# Side-chain changes in a nanobody against enoyl-ACP reductase

The target was a 103-residue sequence from an enoyl-[acyl-carrier-protein] reductase of the Terrabacteria group, an enzyme of fatty acid synthesis. The site examined comprised two helices, a short strand and the adjoining loops. The binder was a 117-residue nanobody with three variable loops, CDR1 to CDR3.

Target sequence: MKNYTTVGVSKAAVEALTRYLAVELAEKGIVVNAVSGGAVDTDALTHFPNRDELLADAANRTPAGRIVEAEDLANTVLFLLSKEAQMIRGQTIIVDGGISLLT

Starting nanobody: EVQLVESGGGLVQTGGSLRLSCTASGSISSFIVMGWYRQVPGTQYELVAGIISSGRTYYEDSVKGRFTISRDNAKNTLYLQMNSLKPEDTGMYYCAGVRGLIVPPSWGQGTQVTVSS

Predicted structure:
């Protein structure tokens, strides 16, 4: 059986789908989770004239002291695909250095 | 849609080596994680080795020191070098990759590895 893990900006519909699929596919041995970088979408910010100010503000507000990067998400995805994570099911794992906890 | 095609499997004696290749129909740089899974008949799929875009790797304990995962972005190919093969390594090996938001992992059709005693 294959494991399903998705990466991307999490929305309520994705979170609900993740829980539904995790239950429905569990009997087939398929592990389903989602990974999100939180509320800050750095790709979307590239078109704003004040991008540098927005990113600096996000970094200053992030408890971990910097904004999340793609490698941070990839590291979490890799762990979720390993055998050590087989009991983690139907979860949306937020990898954002804690910034989403502040609002 | 990026398609993945595995090759390089076959029959090998205990202690031997094989190099598996996984060629993508598009750019493998779009995958944030790639890996090799195997299924021993009668068991579940397990991640044998994984690699992220920065080059950081993961290996399942039973293959550490014997298997090496690598990728060649110019050739759009993921490799698994398998050394010191054991009968327990016999199984179907699949290449897989994760690209992004709400996109199912891409999977190949698999290549058989058989290790004789």
């Amino acid at each position: 059986m294959k494991n399903y893990t998705t990466v991307g900006v999490s929305k309520a519909a994705v979170e609900a789908l993740t829980r539904y699929l995790a239950v429905e596919l569990a009997e087939k041995g398929i592990v389903v989770n989602a990974v999100s970088g939180g509320a800050v979408d750095t790709d979307a910010l590239t078109h704003f004239p004040n991008r540098d100010e927005l990113l600096a503000d996000a970094a200053n507000r992030t408890p971990a002291g910097r904004i999340v990067e793609a490698e941070d998400l990839a590291n979490t995805v890799l762990f979720l695909l390993s055998k050590e994570a087989q009991m983690i099911r139907g979860q949306t794992i937020i990898v954002d250095g804690g910034i989403s906890l502040l609002t | 849609e990026v398609q993945l095609v595995e090759s390089g499997g076959g029959l090998v004696q205990t202690g031997g080596s094989l190099r598996l290749s996984c060629t993508a129909s598009g750019s493998i740089s779009s995958f944030i994680v790639m890996g090799w899974y195997r299924q021993v008949p009668g068991t579940q799929y397990e991640l044998v080795a994984g690699i992220i875009s920065s080059g950081r790797t993961y290996y399942e304990d039973s293959v550490k020191g014997r298997f090496t995962i690598s990728r060649d972005n110019a050739k759009n190919t993921l490799y698994l070098q398998m050394n010191s093969l054991k009968p327990e390594d016999t199984g179907m090996y699949y290449c897989a990759g994760v690209r992004g938001l709400i996109v199912p992992p891409s999977w190949g059709q698999g290549t058989q590895v058989t290790v004789s005693s």

All structures were computed, and the effect of each change was inferred from those models rather than measured. Residues are numbered sequentially along each chain, not by an antibody scheme.

## CDR2 and CDR3 side chains

The first candidate carried I52S/Y58H in CDR2 and G100S in CDR3. The starting design could not be placed reliably on the target, so the original residues had no assignable contacts. Predicted binding was weaker than in the starting design. The variant also lacked a reliable placement, leaving no contacts to explain the difference.

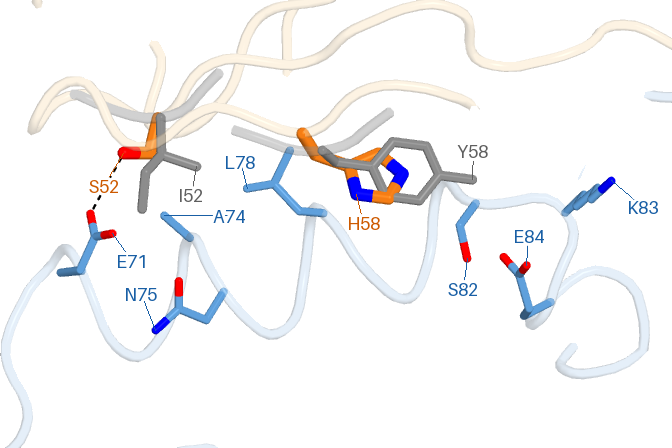
I52S/Y58H near target Glu71, Leu78 and Glu84, with old side chains in gray, new ones in orange and target residues in blue. In every panel, a dashed line is a polar contact in that particular model; only those that persist from model to model count as bonds in the text.

S54P/Y58R/V103T altered two CDR2 residues and one in CDR3, again with no known contacts. The predicted effect on binding was detrimental. The binding mode remained undefined, and the cause could not be traced.

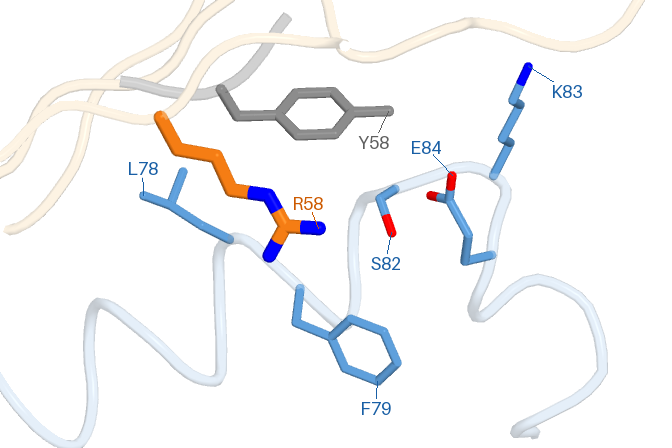
Y58R with target Leu78, Ser82 and Glu84.

I52T/S54G/T57I changed three CDR2 residues of the same starting design. The variant was predicted to be a better binder and became the best design so far. It adopted a defined position, in which binder Thr52 hydrogen-bonded to target Glu71 and packed against Ala74 and Leu78. The binder's Gly54 backbone also bonded to Glu71, while Ile57 made no consistent contact. Threonine offers both a hydroxyl and a methyl group, which plausibly suited this boundary between acidic and nonpolar surface, although no change was tested alone.

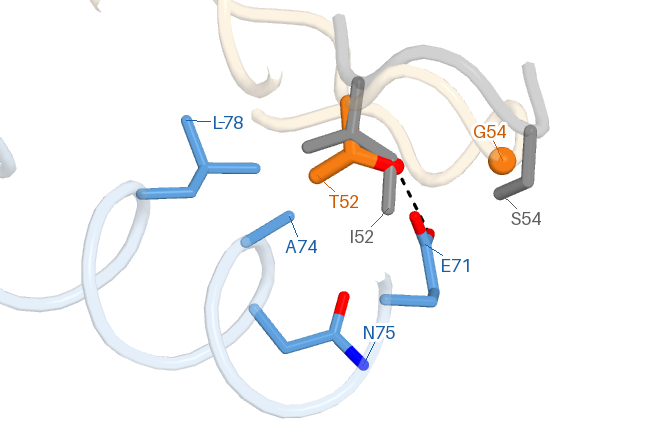
I52T/S54G with target Glu71, Ala74, Asn75 and Leu78.

S53R replaced a CDR2 serine that hydrogen-bonded to target Glu71. The modelled association was on par with the best design so far, and the change was not kept. Arginine only grazed target Ala70 and Glu71, suggesting that the serine's bond was dispensable and that the added positive charge offered little.

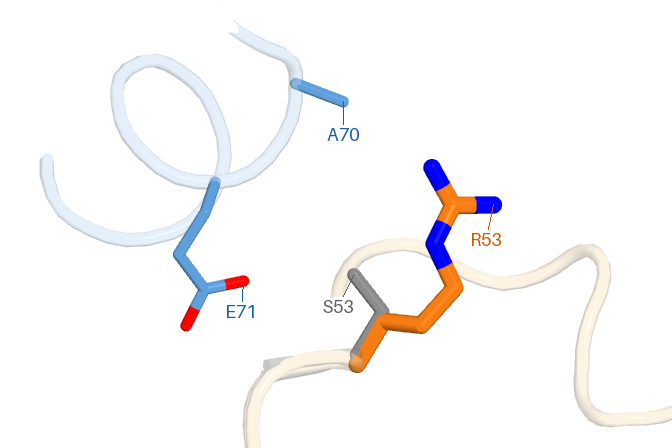
S53R with target Ala70 and Glu71.

## The loops facing the target's Ala70–Leu81 helix

G50H/T52I/V98L/L101G involved binder Gly50, which brushed target Leu78, and Thr52, with its bond to Glu71. In CDR3, Val98 rested on target Val77, and Leu101 on Val35 and Ser36. Binding was expected to decrease sharply relative to the best design so far. No reliable complex was obtained. Loss of the threonine hydroxyl, crowding at position 50 and removal of the leucine side chain were all possible causes.

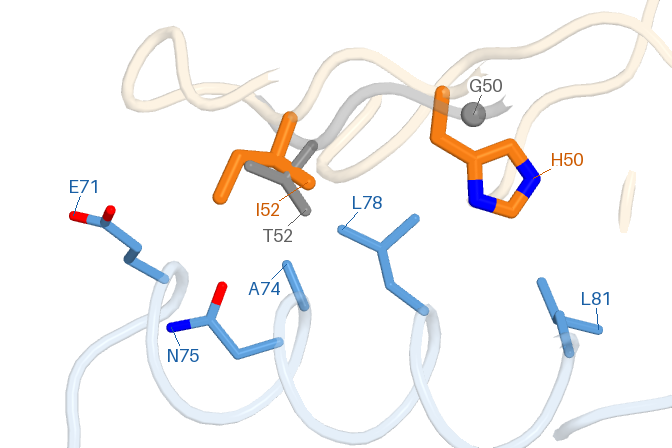
T52I/G50H with target Glu71, Ala74, Leu78 and Leu81.

S53D/Y58G/V98P/L101N changed the same two CDR3 residues, the serine bonded to target Glu71, and binder Tyr58. That tyrosine packed against target Leu78 and Ser82 and hydrogen-bonded to Glu84. The variant was predicted to engage the target much less tightly, and it had no dependable placement. Removing the aromatic ring and putting an acid near Glu71 may each have contributed, as may the CDR3 changes.

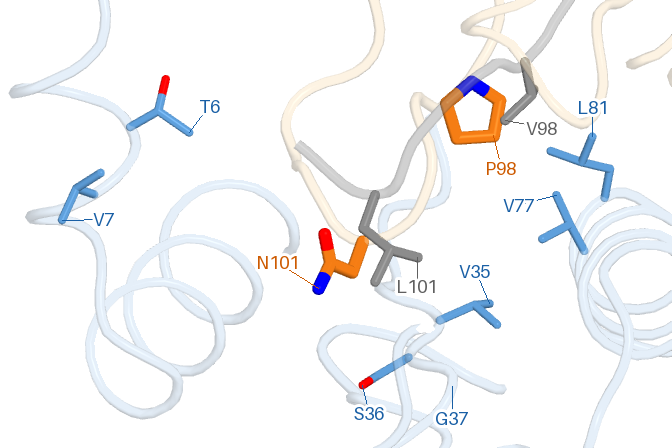
L101N/V98P with target Val35, Ser36, Val77 and Leu81.

The next candidate combined S29L/I32L in CDR1 with S53R/R56N in CDR2. Binder Ser29 had no regular partner, Ile32 lay against target Ala74, Ser53 bonded to Glu71, and Arg56 skimmed Glu71, Asn75 and Leu78. Predicted binding was stronger, and this became the best design so far. Binder Asn56 hydrogen-bonded to target Asn75, against which Thr52 now also packed. Leu32 kept the contact with target Ala74, Leu29 made none, and Arg53 made only glancing ones. Since S53R alone had been neutral, the short amide at position 56 was a plausible, though unisolated, source of the gain.

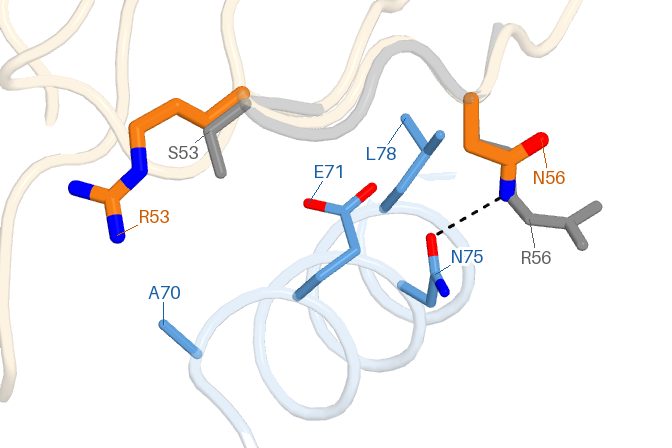
R56N/S53R with target Ala70, Glu71, Asn75 and Leu78.

R99Q removed the charge from a CDR3 residue with no lasting target contact. The computed effect on binding was neutral, and the change was not retained. Glutamine likewise found no partner, consistent with a side chain outside the interface.

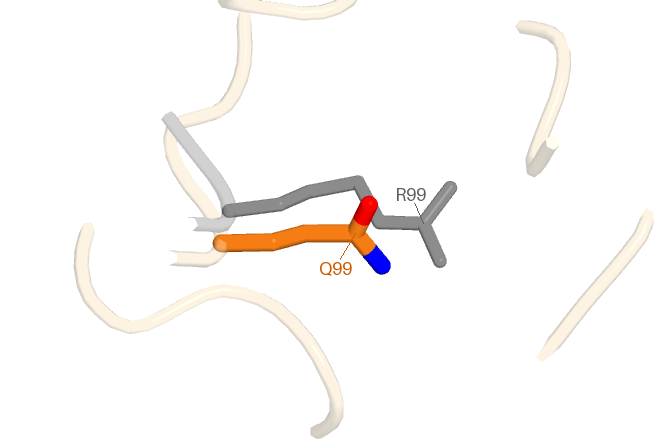
R99Q, with no target residue close enough to be drawn.

## CDR1 and CDR2 around target Ala74 and Leu78

G50P/N56T/I57L replaced the asparagine bonded to target Asn75 and two residues that lightly touched Leu78. The variant was predicted to be a worse binder than the best design so far. Binder Pro50 and Thr56 both packed against target Leu78, Leu57 had no steady contact, and the nanobody shifted. The hydrogen bonds to target Asn75 and Glu84 disappeared, as did the packing of binder Val33 on Leu78 and Thr52 on Asn75. The new packing apparently did not compensate for these losses.

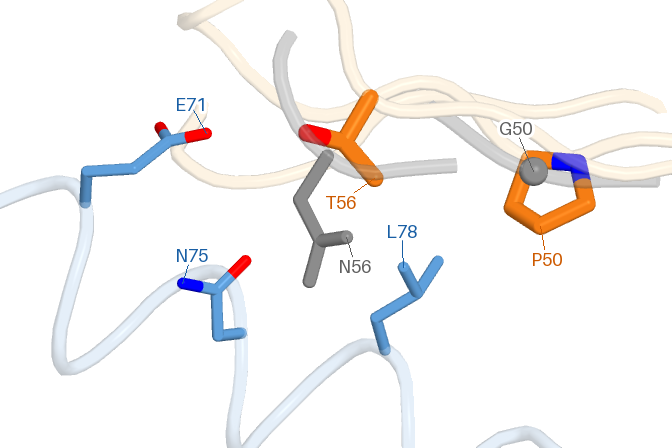
N56T/G50P with target Glu71, Asn75 and Leu78.

G55S added a small side chain to a CDR2 residue at the fringe of target Glu71. The predicted association was about level with the best design so far, which was retained. Serine remained just as peripheral, and binder Thr52 lost its packing on target Asn75 at no evident cost.

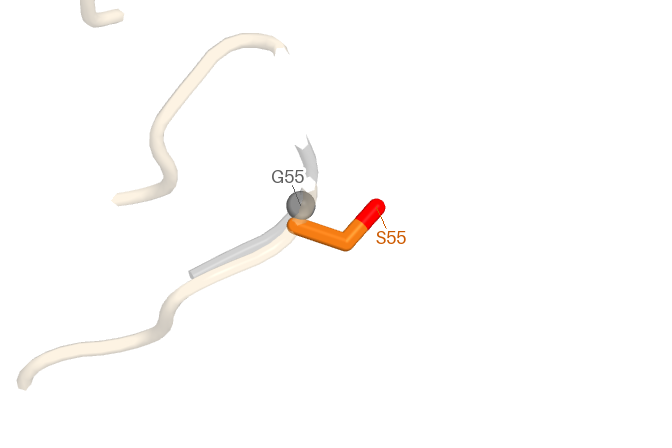
G55S, with no target residue near enough to be shown.

L32Y/V33L/R53S/N56R enlarged two CDR1 residues and restored two original CDR2 residues. Binder Leu32 had contacted target Ala74, and Val33 had covered Ala74, Val77 and Leu78. Arg53 had grazed target Ala70 and Glu71, and Asn56 had bonded to Asn75. Binding was expected to fall steeply, and the variant could not be positioned with confidence. Because Ser53 and Arg56 had earlier been compatible with a defined complex, crowding by the larger CDR1 side chains was the likelier cause.

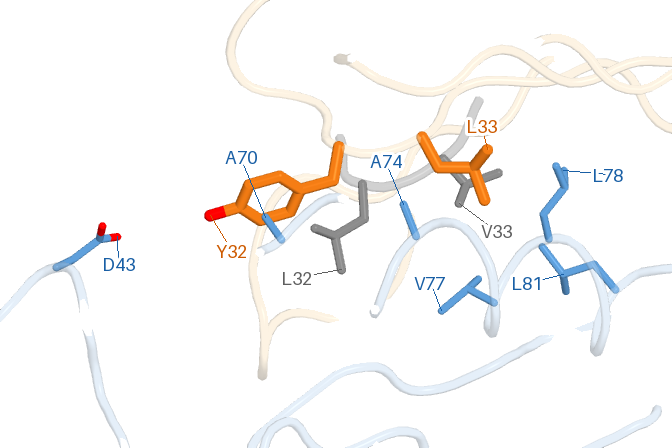
V33L/L32Y with target Ala74, Val77 and Leu78.

L32F/V33A/G50H/R53Y changed the same CDR1 pair on the target helix, the glycine beside target Leu78 and the arginine near Ala70 and Glu71. The modelled binder engaged the target far less tightly than the best design so far. Its position was again uncertain. Three added rings may have been hard to accommodate, and alanine would cover less nonpolar surface than valine.

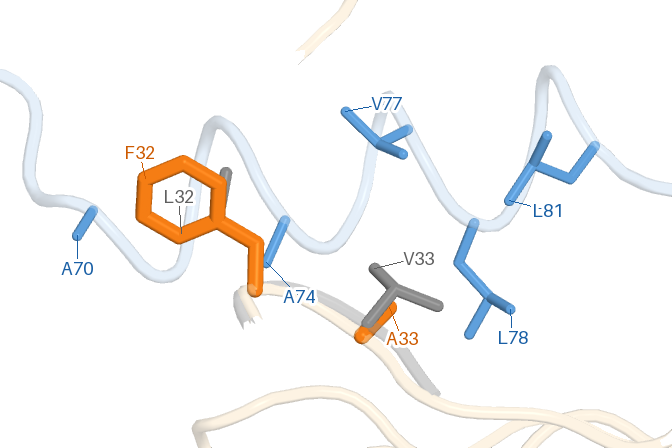
V33A/L32F with target Ala74, Val77 and Leu78, the variant overlaid on the earlier design's pose.

G50D was a single change at the glycine that brushed target Leu78. Predicted binding was much weaker, with no well-defined complex. A carboxylate would be costly to bury beside leucine. Histidine and proline here had also appeared only in poorer candidates, suggesting little room for a side chain.

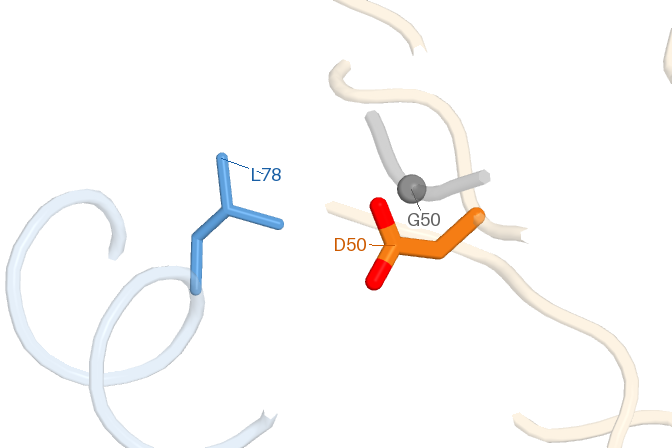
G50D with target Leu78.

## CDR3 and the flanking loops

P104L replaced a CDR3 proline that had no consistent target contact. The predicted effect on binding was strongly favorable, and the variant became the best design so far. Binder Leu104 packed against target Leu25, and the nanobody shifted. Binder Leu101 and Val103 formed backbone-to-backbone hydrogen bonds with target Val35 and Asn33, respectively. Binder Val98 also reached target Leu81, while Thr52 lost its packing on Asn75. Leucine probably helped both by supplying a hydrophobic contact and by lifting proline's backbone constraint, letting CDR3 align with the target strand.

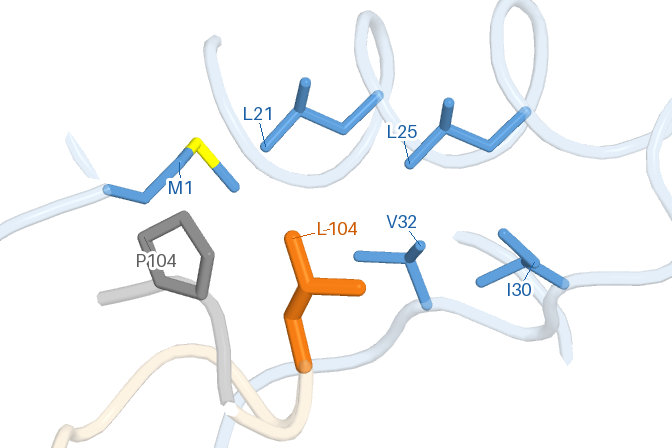
P104L with target Leu21, Leu25, Ile30 and Val32, the old binder overlaid on the new pose.

Y58D/G100A/I102L altered the tyrosine that contacted target Leu78, Ser82 and Glu84, a glycine without a steady partner, and an isoleucine packed against target Leu17 and Leu21. The variant was predicted to be a far worse binder. Binder Asp58 still touched target Leu78 but brought its negative charge close to Glu84. Ala100 made no regular contact, and Leu102 lay against target Val14. The nanobody moved, losing both backbone bonds with the target strand and the contact of Val98 with target Leu81. Charge repulsion and displacement of CDR3 probably both contributed.

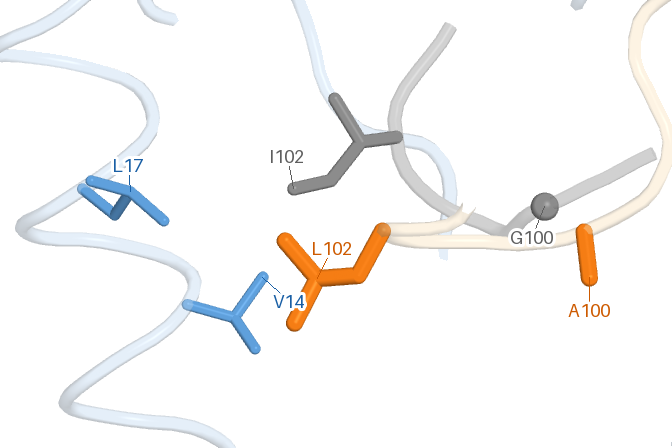
I102L/G100A with target Val14 and Leu17, the old binder overlaid on the new pose.

G100L/L101I/L104F changed that CDR3 glycine, the leucine whose backbone bonded to target Val35, and the leucine on target Leu25. The modelled association was disfavored relative to the best design so far. Binder Leu100 only skimmed target Leu73, and neither Ile101 nor Phe104 held a steady contact. Binder Val98, Ile102 and Val103 lost their packing on target Leu81, Leu17 and Ala34, respectively. All three new residues were hydrophobic, so the loop appeared to depend on shape as well as nonpolar character.

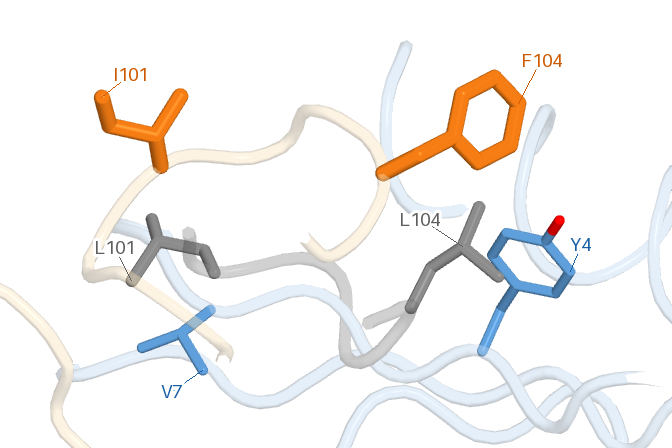
L101I/L104F with target Tyr4 and Val7, the old binder overlaid on the new pose.

T52F/G54Q/G55L/N56I replaced the two CDR2 residues bonded to target Glu71, the glycine that grazed it, and the asparagine bonded to Asn75. Binding was expected to decrease greatly. Binder Phe52 packed against target Ala70, Glu71 and Ala74, and Ile56 against Glu71 and Asn75. Gln54 had no stable partner, and Leu55 stayed peripheral. These positions no longer made hydrogen bonds, and binder Gln44 and Val103 lost contact with target Gly29 and Leu80, respectively. Nonpolar bulk seemed a poor substitute for hydrogen bonding on this polar patch.

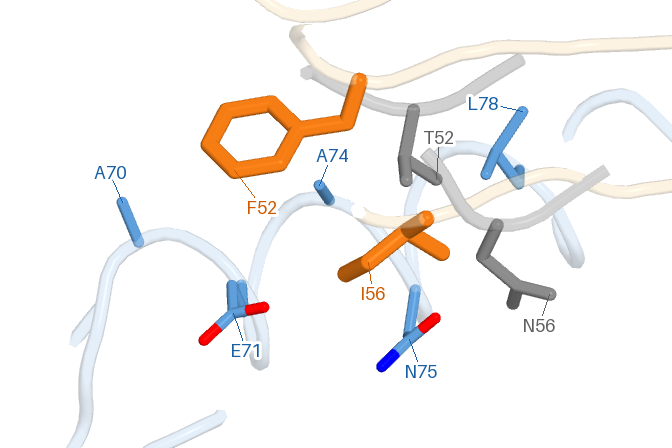
T52F/N56I with target Ala70, Glu71, Ala74 and Asn75.

V33L/G54S/L104I/P105T involved the valine on target Ala74, Val77 and Leu78, the glycine bonded to Glu71, the leucine on Leu25 and a proline on Leu81. The variant was predicted to engage the target much less tightly than the best design so far. No credible placement emerged, so even these modest changes may together have disturbed the fit, but their effects could not be separated.

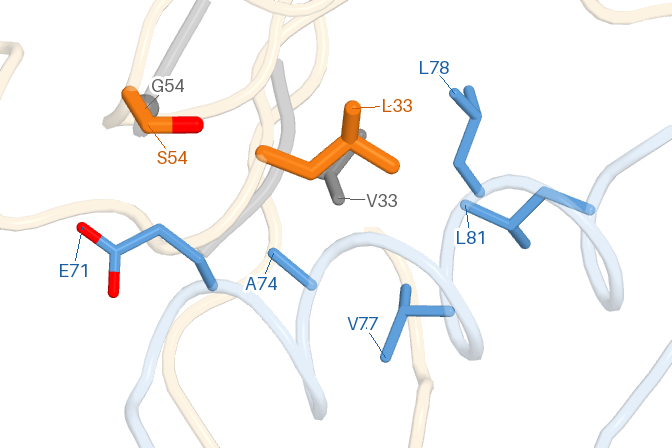
V33L/G54S with target Glu71, Ala74, Val77 and Leu78.

## The interface as a whole

The best design overall carried S29L/I32L/I52T/S53R/S54G/R56N/T57I/P104L. It had a confidently modelled interface and was predicted to bind far better than the starting nanobody.

Final nanobody: EVQLVESGGGLVQTGGSLRLSCTASGSILSFLVMGWYRQVPGTQYELVAGITRGGNIYYEDSVKGRFTISRDNAKNTLYLQMNSLKPEDTGMYYCAGVRGLIVLPSWGQGTQVTVSS

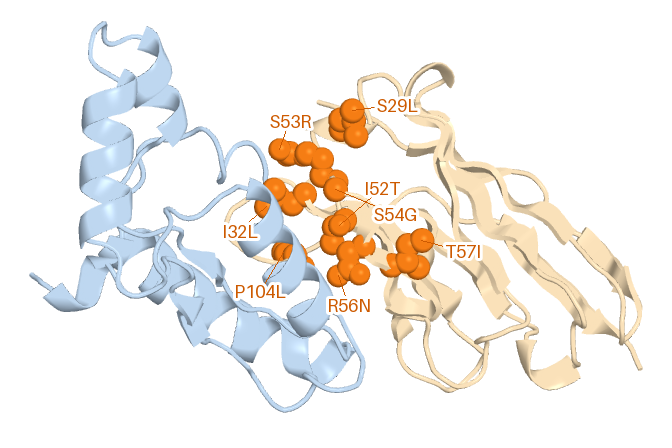
The final complex, with the target in pale blue, the binder in pale orange and side chains that differ from the start as orange spheres.

The predictions favored medium-sized aliphatic side chains on the target's nonpolar surface. Binder Leu32, Val33 and Val98, with framework Leu47 and CDR3 Pro105, covered target Ala74, Val77, Leu78 and Leu81. Binder Ile102 lay on target Leu17 and Leu21, and Val103 bridged the strand and helix. Leucine at binder position 104, against target Leu25, gave the only gain traceable to a single change, and came with backbone pairing to target Asn33 and Val35.

At the polar edges, the models favored neutral hydrogen-bonding groups: binder Thr52 and the Gly54 backbone for target Glu71, Asn56 for Asn75, and Tyr58 for Glu84. Binder positions 53, 55 and 99 tolerated the single changes tried.

The predictions argued for keeping binder Gly50, and most clearly against aspartate there. With less certainty, because the changes came in groups, they disfavored aromatic rings at binder positions 32, 52 and 104, resizing Val33, and replacing the CDR2 hydrogen-bonding residues with nonpolar ones. They also disfavored an added acid near target Glu84, which already lay close to the binder's framework Asp61.